The site on the UPF0235 protein CMN55_05465, from Sneathiella, poses a mixed chemical problem. Its strands and neighboring loops place hydrophobic side chains and exposed backbone beside charges of both signs. A binder has to cover greasy surface while finding partners for the polar groups it shields from water.

The target sequence, which may be one domain of the protein, is: MTLPVRRGAAGAFLDIRLTPGAAQNRIEEIFMDGDGRVRLKVKVTAIPEKGKANEALVKLLAKSLKCGKGRIEVAAGKLDRNKTVLVLGDPAETEIDIKKWLETV

The starting binder is a nanobody with this sequence: QVQLVESGGGLVRTGGSLRLSCAASGSNSNIVIAKWYRQAPGLQREWIATIYSQGRVDYASSVEGRFTGSRENEETVYLYLNNLEPEDTAVYYCEVLIFEENRFYWGQGTQVTVSS

In silico complex, binder last:
């Protein structure tokens, strides 16, 4: 199964399925969606109002990746459960770092 | 292919204000990050602001407090220039990362001229 990460011009893209309003903030498993795309399942307790879920996602990812929140942007799907996150940095190094990180979650 | 359209430049008196815009056109042209630069005659291009996907904006110290960046939507960003001084005279450029293309694009620039 391919990984939900790919190199971008400004870092690496990470494909996410976000579940807001969950009981806990958790980074869960990688799965293949019905559209054939591979995504990382993430749950946040924040409700899906006015970017609160997106802010919680960024905070959770930054904590897990041990990087500043300023490195993480919601690049696509701001109003959708299926999101693409951009982790800013050197494209090649960041892609490698994310792949290694995915082994730990 | 994506095309960027910069607009809003012009001639304004000291203390005046302008709104610059940078709009991506073409099918599915979503701006992830937009950077504003300016270049005065004989000087190097100067970074002045970065507008991020969630609307956060970083500013160069030279313009902080006077300029405001904002995001209109996925395809359009603005730079509000307030309390303009003659030293702000320059060609203003935007550079954007387009999600669908995974590439940076530059605009052609818009001239801002501040008279005393």
């Amino acid at each position: 199964m391919t990984l939900p990460v790919r190199r971008g011009a400004a870092g690496a893209f990470l494909d996410i399925r976000l579940t807001p309003g969950a009981a806990q903030n958790r980074i869960e498993e990688i799965f293949m969606d019905g559209d054939g795309r591979v995504r990382l399942k993430v749950k946040v307790t924040a409700i899906p109002e006015k970017g609160k879920a997106n802010e919680a996602l960024v905070k959770l990812l930054a904590k897990s990746l041990k990087c500043g929140k300023g490195r993480i942007e919601v690049a696509a799907g701001k109003l959708d459960r299926n999101k693409t996150v951009l982790v800013l940095g050197d494209p090649a190094e960041t892609e490698i770092d994310i792949k290694k990180w995915l082994e730990t979650v | 292919q994506v095309q960027l359209v910069e607009s809003g430049g012009g001639l304004v008196r000291t203390g005046g204000s302008l709104r610059l815009s940078c709009a991506a056109s073409g099918s599915n042209s979503n701006i992830v990050i937009a950077k504003w630069y300016r270049q005065a005659p004989g000087l190097q291009r100067e970074w002045i602001a970065t507008i991020y996907s969630q609307g956060r904006v970083d500013y160069a110290s030279s313009v902080e407090g006077r300029f405001t960046g904002s995001r209109e939507n996925e395809e359009t960003v603005y730079l509000y220039l307030n309390n303009l001084e003659p030293e702000d005279t320059a060609v203003y450029y935007c550079e954007v990362l387009i999600f669908e293309e995974n590439r940076f694009y530059w605009g052609q620039g818009t001239q801002v001229t501040v008279s005393s």

Residues are numbered sequentially along each chain, with no antibody numbering scheme. All structures and outcomes here are computed, and none has been checked by experiment.

At the start, the binder's CDR2 loop lies against the target strand carrying Glu73 and Val74. Its CDR3 loop reaches target Phe13 and the loop from Gly8 to Ala10.

## Trial 1: Q54L

With Q54L in CDR2, predicted affinity rises. The binder's Gln54 rests against target Val74 alone, whereas leucine also reaches target Asn54 and Lys78. Binder Ile33 and Ser53 add contact with target Leu88 and Glu73, respectively, although binder Arg56 loses its salt bridge to Glu73. Broader nonpolar coverage probably outweighs that loss. This design becomes the running best.

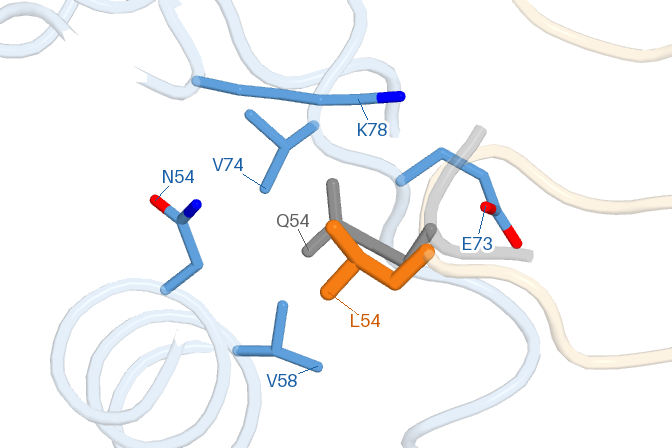
Q54L is shown with the old side chain in gray, the new one in orange, and target residues including Asn54, Val74 and Lys78 in blue. Only one of the repeated predictions is pictured each time, with dashes for its possible hydrogen bonds; some don't hold up in repeat predictions, and the text doesn't count them.

## Trial 2: N102W

The CDR3 swap N102W is expected to hurt badly. Binder Asn102 fits against target Gly8 and Phe13 and hydrogen-bonds to the backbone of Ala9. With tryptophan, the complex cannot be modelled reliably, perhaps because the large ring has no room so close to the target loop.

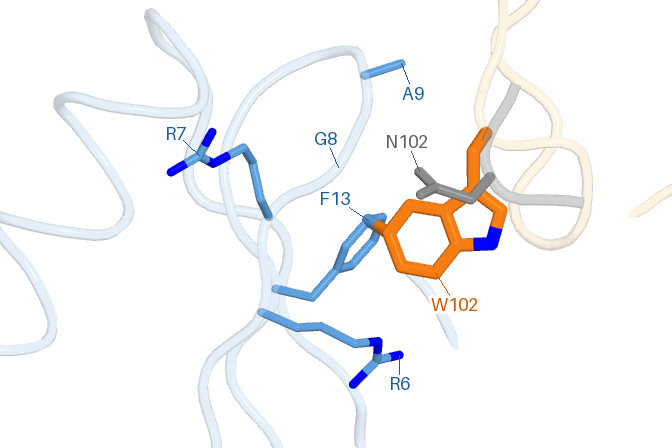
N102W is shown near target Gly8, Ala9 and Phe13.

## Trial 3: L97E

Computed binding goes down sharply with L97E, also in CDR3. Binder Leu97 only grazes target Ala9, Ala10 and Leu86, yet glutamate leaves the nanobody without a dependable docked position. A charge may be costly among these nonpolar neighbors, or the leucine may support the shape of CDR3.

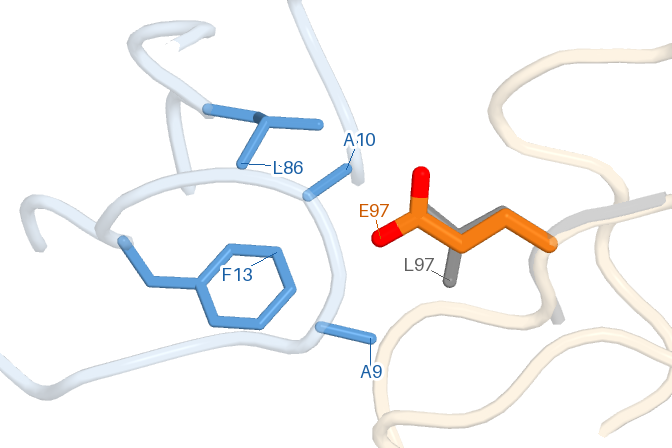
L97E, laid onto the earlier design's pose, is shown with target Ala9, Ala10, Phe13 and Leu86.

## Trial 4: F104R

F104R is expected to give a weaker binder. The ring of Phe104, in the binder's CDR3, lies against target Ala10, while arginine merely brushes Ala9 and Ala10. Alanine methyl groups offer a positive charge nothing to pair with, so a flat hydrophobic ring plausibly covers them better.

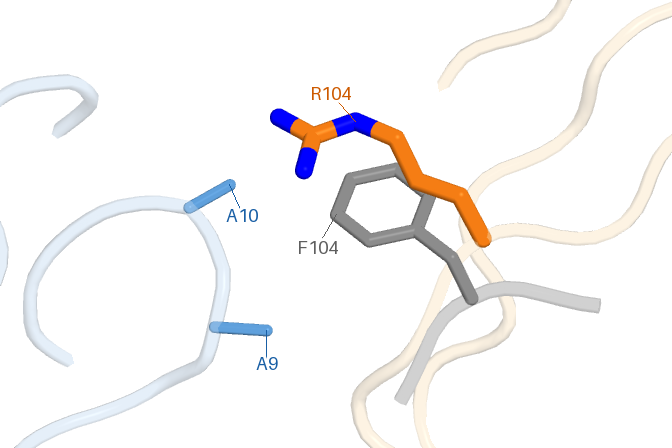
F104R is shown beside target Ala9 and Ala10.

## Trial 5: N102D

N102D is superior by the score. Aspartate keeps the binder's contacts with target Gly8 and Phe13 and the hydrogen bond to the Ala9 backbone, and it now nestles against Ala9 too. It has nearly the shape of asparagine, and its carboxylate may accept that hydrogen bond more strongly. No salt bridge appears, despite nearby target Arg7. The running best now carries Q54L and N102D.

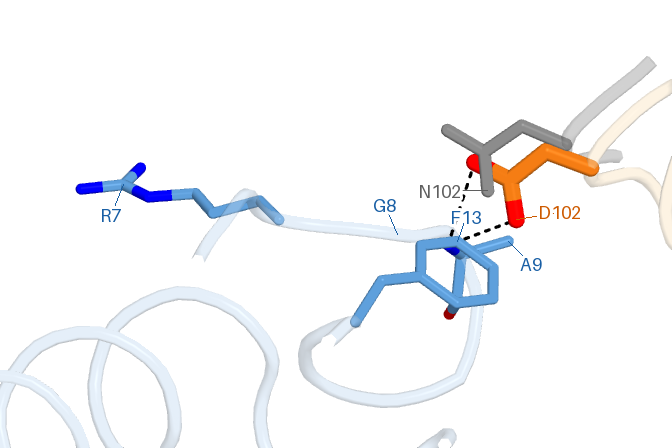
N102D is shown with target Arg7, Gly8, Ala9 and Phe13.

## Trial 6: F99L

Predicted affinity falls with F99L in CDR3. Binder Phe99 spans target Phe13, Ala75, Ala76 and Thr84. Leucine keeps the first three but misses Thr84, and binder Ser53 loses its close fit against target Val74. Hydrophobicity alone seems insufficient here, since the smaller side chain covers less of the patch.

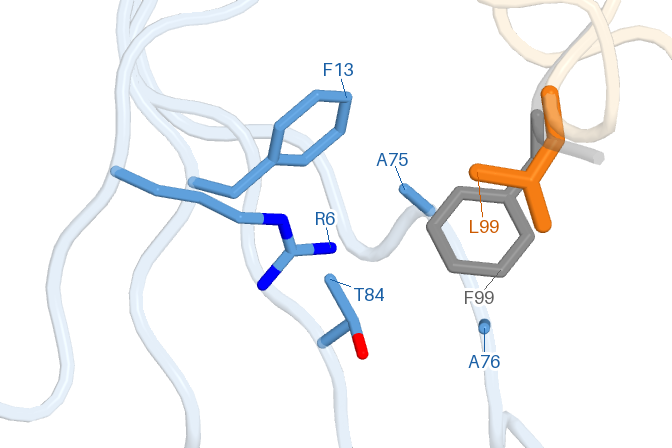
F99L is shown among target Phe13, Ala75, Ala76 and Thr84.

## Trial 7: F104Y

F104Y leaves computed binding about level. In the running best, Phe104 meets both target Ala9 and Ala10, and tyrosine keeps only Ala10. Set beside the arginine result, this suggests that a ring over Ala10 is what counts and that a hydroxyl is tolerated. Phenylalanine stays.

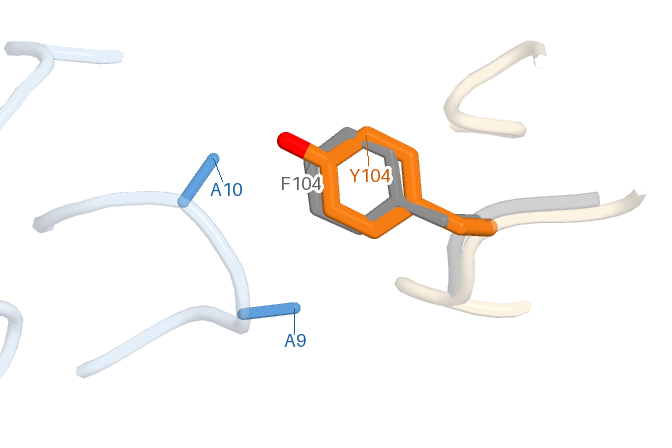
F104Y is shown next to target Ala9 and Ala10.

## Trial 8: V57T

The CDR2 swap V57T is expected to make little difference. Neither valine nor the similarly shaped threonine keeps a lasting contact with the target, so the added hydroxyl has no partner across the interface. The swap is not kept.

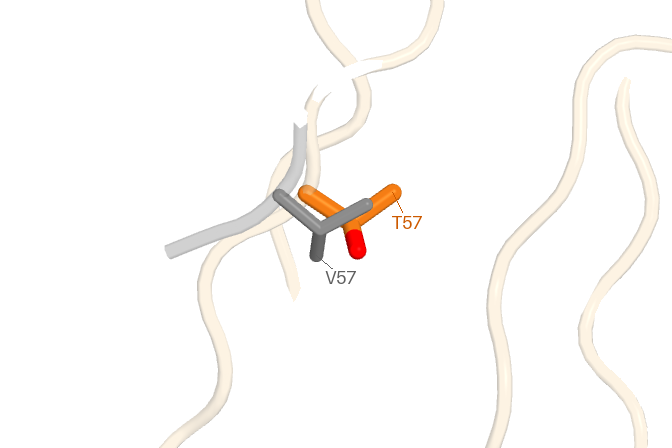
V57T is shown, with no target residue close enough to draw.

## Trial 9: R103A

Predicted affinity holds roughly steady under R103A. Although its CDR3 neighbors both touch the target, binder position 103 makes no consistent contact as arginine or alanine. Its length and charge appear dispensable for binding, and the running best stands.

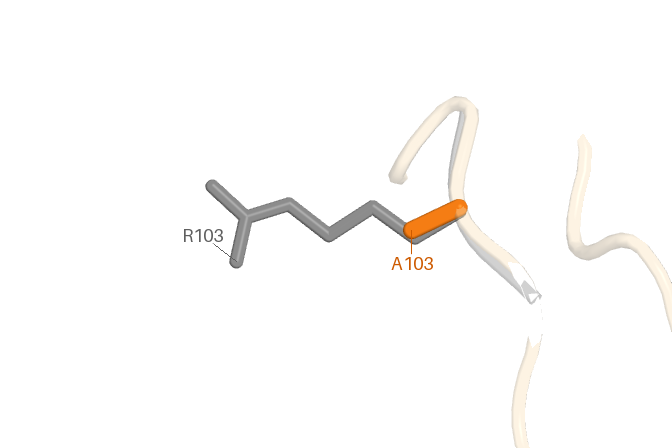
R103A is shown, with no target residue near enough to appear.

## Trial 10: L97I

L97I is inferior by the score. Binder Leu97 lightly touches target Ala10 and Leu86, while isoleucine sits more firmly on Ala10 and no longer reaches Leu86. These small shifts do not clearly explain the result. Branching next to the backbone may fit poorly, which would make shape matter here as well as polarity.

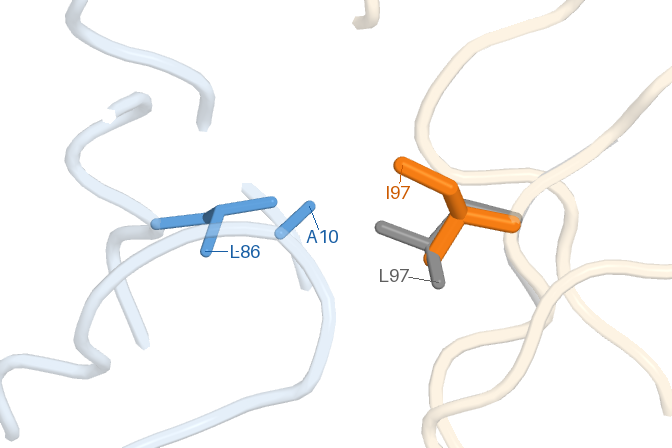
L97I is shown with target Ala10 and Leu86.

## Trial 11: N28I

With N28I in CDR1, the nanobody is expected to bind about as well as before. Neither side chain engages the target in a sustained way, so the extra hydrophobic surface has nothing there to cover. Asparagine is retained.

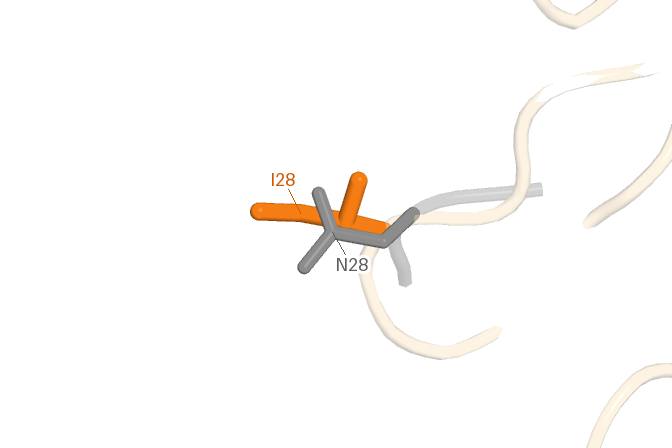
N28I is shown, with no target residue within drawing range.

## Trial 12: D58E

Computed binding is essentially unchanged by D58E in CDR2. The swap lengthens an acidic binder side chain by one carbon, but neither version finds a steady partner on the target. It is not carried forward.

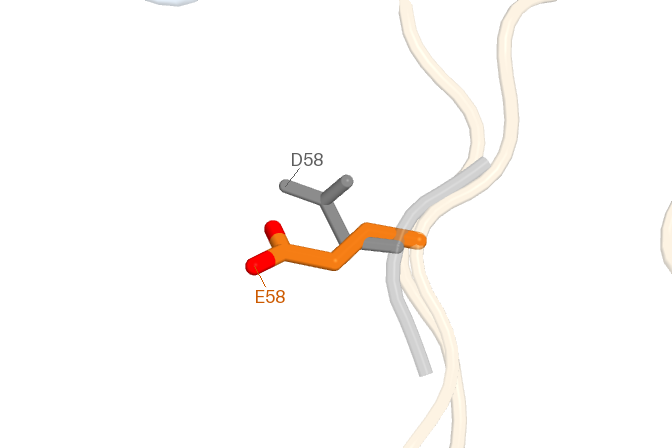
D58E is shown, with the target too distant for any residue to be drawn.

## Trial 13: S53G

S53G, in CDR2, is expected to hurt. Binder Ser53 hydrogen-bonds through its backbone to target Glu73 and Lys78. It makes further hydrogen bonds to Glu73 and the Val74 backbone, and fits closely against both. Glycine keeps only the backbone bond to Glu73.

Binder Ile33 and Leu54 also lose touch with target Glu73 and Glu55, respectively. Binder Arg56 gains a salt bridge to Glu73 and a hydrogen bond to the target's Gly70 backbone, which apparently cannot replace the serine's network.

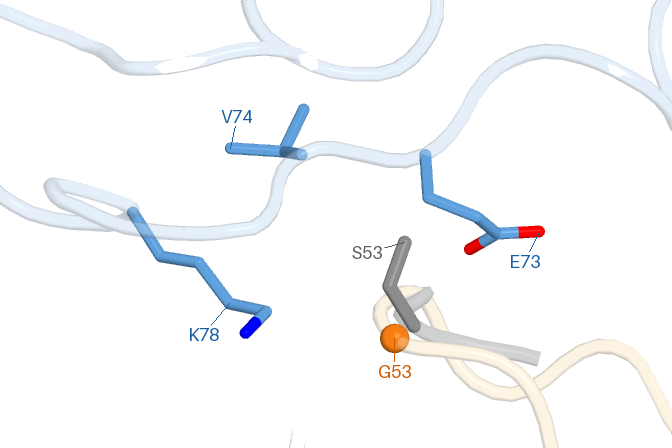
S53G is shown with target Glu73, Val74 and Lys78.

## Trial 14: F99N

Predicted affinity falls steeply with F99N. Where binder Phe99 covers the patch from target Phe13 to Thr84, asparagine only skims Ala75. Binder Ser53, Leu54 and Asp102 lose their fit against target Val74, Glu55 and Phe13, respectively, though binder Glu100 gains a salt bridge to target Arg6 and contact with Thr84. The order of phenylalanine, leucine, then asparagine suggests a need for both size and nonpolar character.

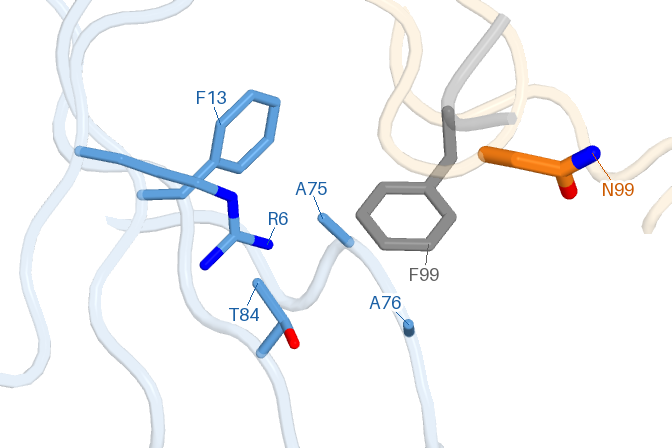
F99N is shown with target Arg6, Phe13, Ala75, Ala76 and Thr84.

## Trial 15: S53D

S53D is expected to make a much weaker binder. Aspartate forms a salt bridge with target Lys78, and binder Arg71 no longer sits near that like charge. Yet of the serine's hydrogen bonds, only the backbone bond to target Glu73 survives, and binder Ile33 and Leu54 lose the same contacts as with glycine. A carboxylate cannot donate a hydrogen bond as a hydroxyl does, and it may repel Glu73, which could explain why it fares worse than glycine.

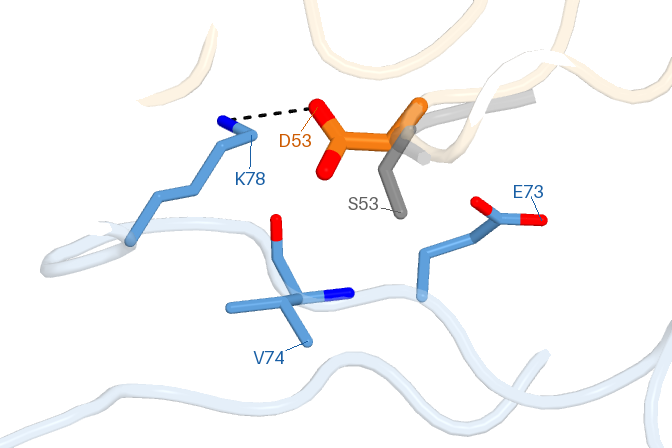
S53D is shown beside target Glu73, Val74 and Lys78.

## Trial 16: D102E

With D102E, computed binding goes down by a wide margin. Glutamate still touches target Phe13 and gains a salt bridge to Arg6, but gives up aspartate's contacts with Gly8 and Ala9, including the hydrogen bond to the Ala9 backbone. Binder Ser53 also loosens against target Val74. As with tryptophan, the longer side chain seems unable to sit snugly against this loop.

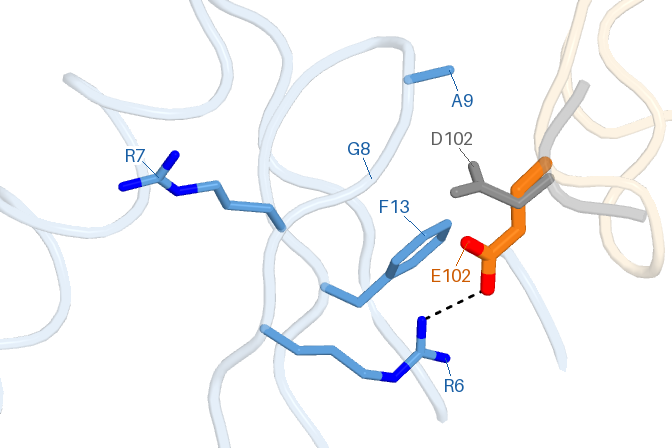
D102E is shown with target Arg6, Gly8, Ala9 and Phe13.

## What this target wants

The best design overall carries Q54L and N102D. Its predicted binding is far stronger than that of the starting nanobody, and its interface is modelled with confidence.

Its sequence is: QVQLVESGGGLVRTGGSLRLSCAASGSNSNIVIAKWYRQAPGLQREWIATIYSLGRVDYASSVEGRFTGSRENEETVYLYLNNLEPEDTAVYYCEVLIFEEDRFYWGQGTQVTVSS

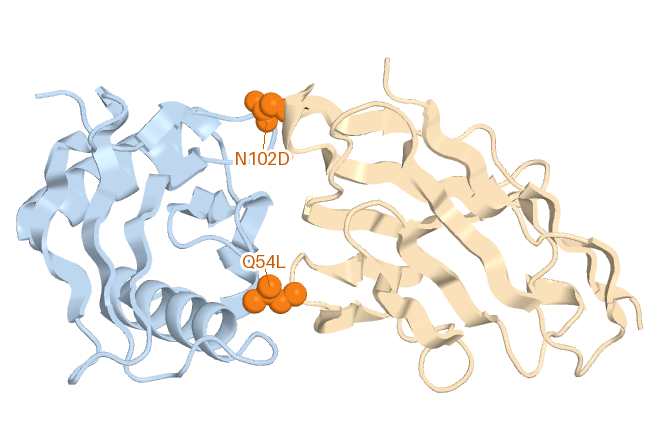
The whole final complex is shown with the target in pale blue, the binder in pale orange, and the side chains changed by Q54L and N102D as orange spheres.

In CDR2, the predictions favor serine at binder position 53, hydrogen-bonding to the target's Glu73 strand, with leucine at 54 covering target Val74 and its neighbors. In CDR3, they favor phenylalanine at 99 across target Phe13, Ala75, Ala76 and Thr84, a short aspartate at 102 against the Ala9 backbone, and an aromatic ring at 104 over Ala10. Leucine is preferred at 97 despite its light contact.

The swaps at binder positions 28, 57, 58 and 103 barely register. The predictions argue against shrinking Phe99, lengthening residue 102, stripping the hydroxyl from Ser53, or placing glutamate at 97 or arginine at 104. They also warn against trading close fit and hydrogen bonds for a salt bridge, since every variant that gains one here loses other contacts and is expected to bind more weakly.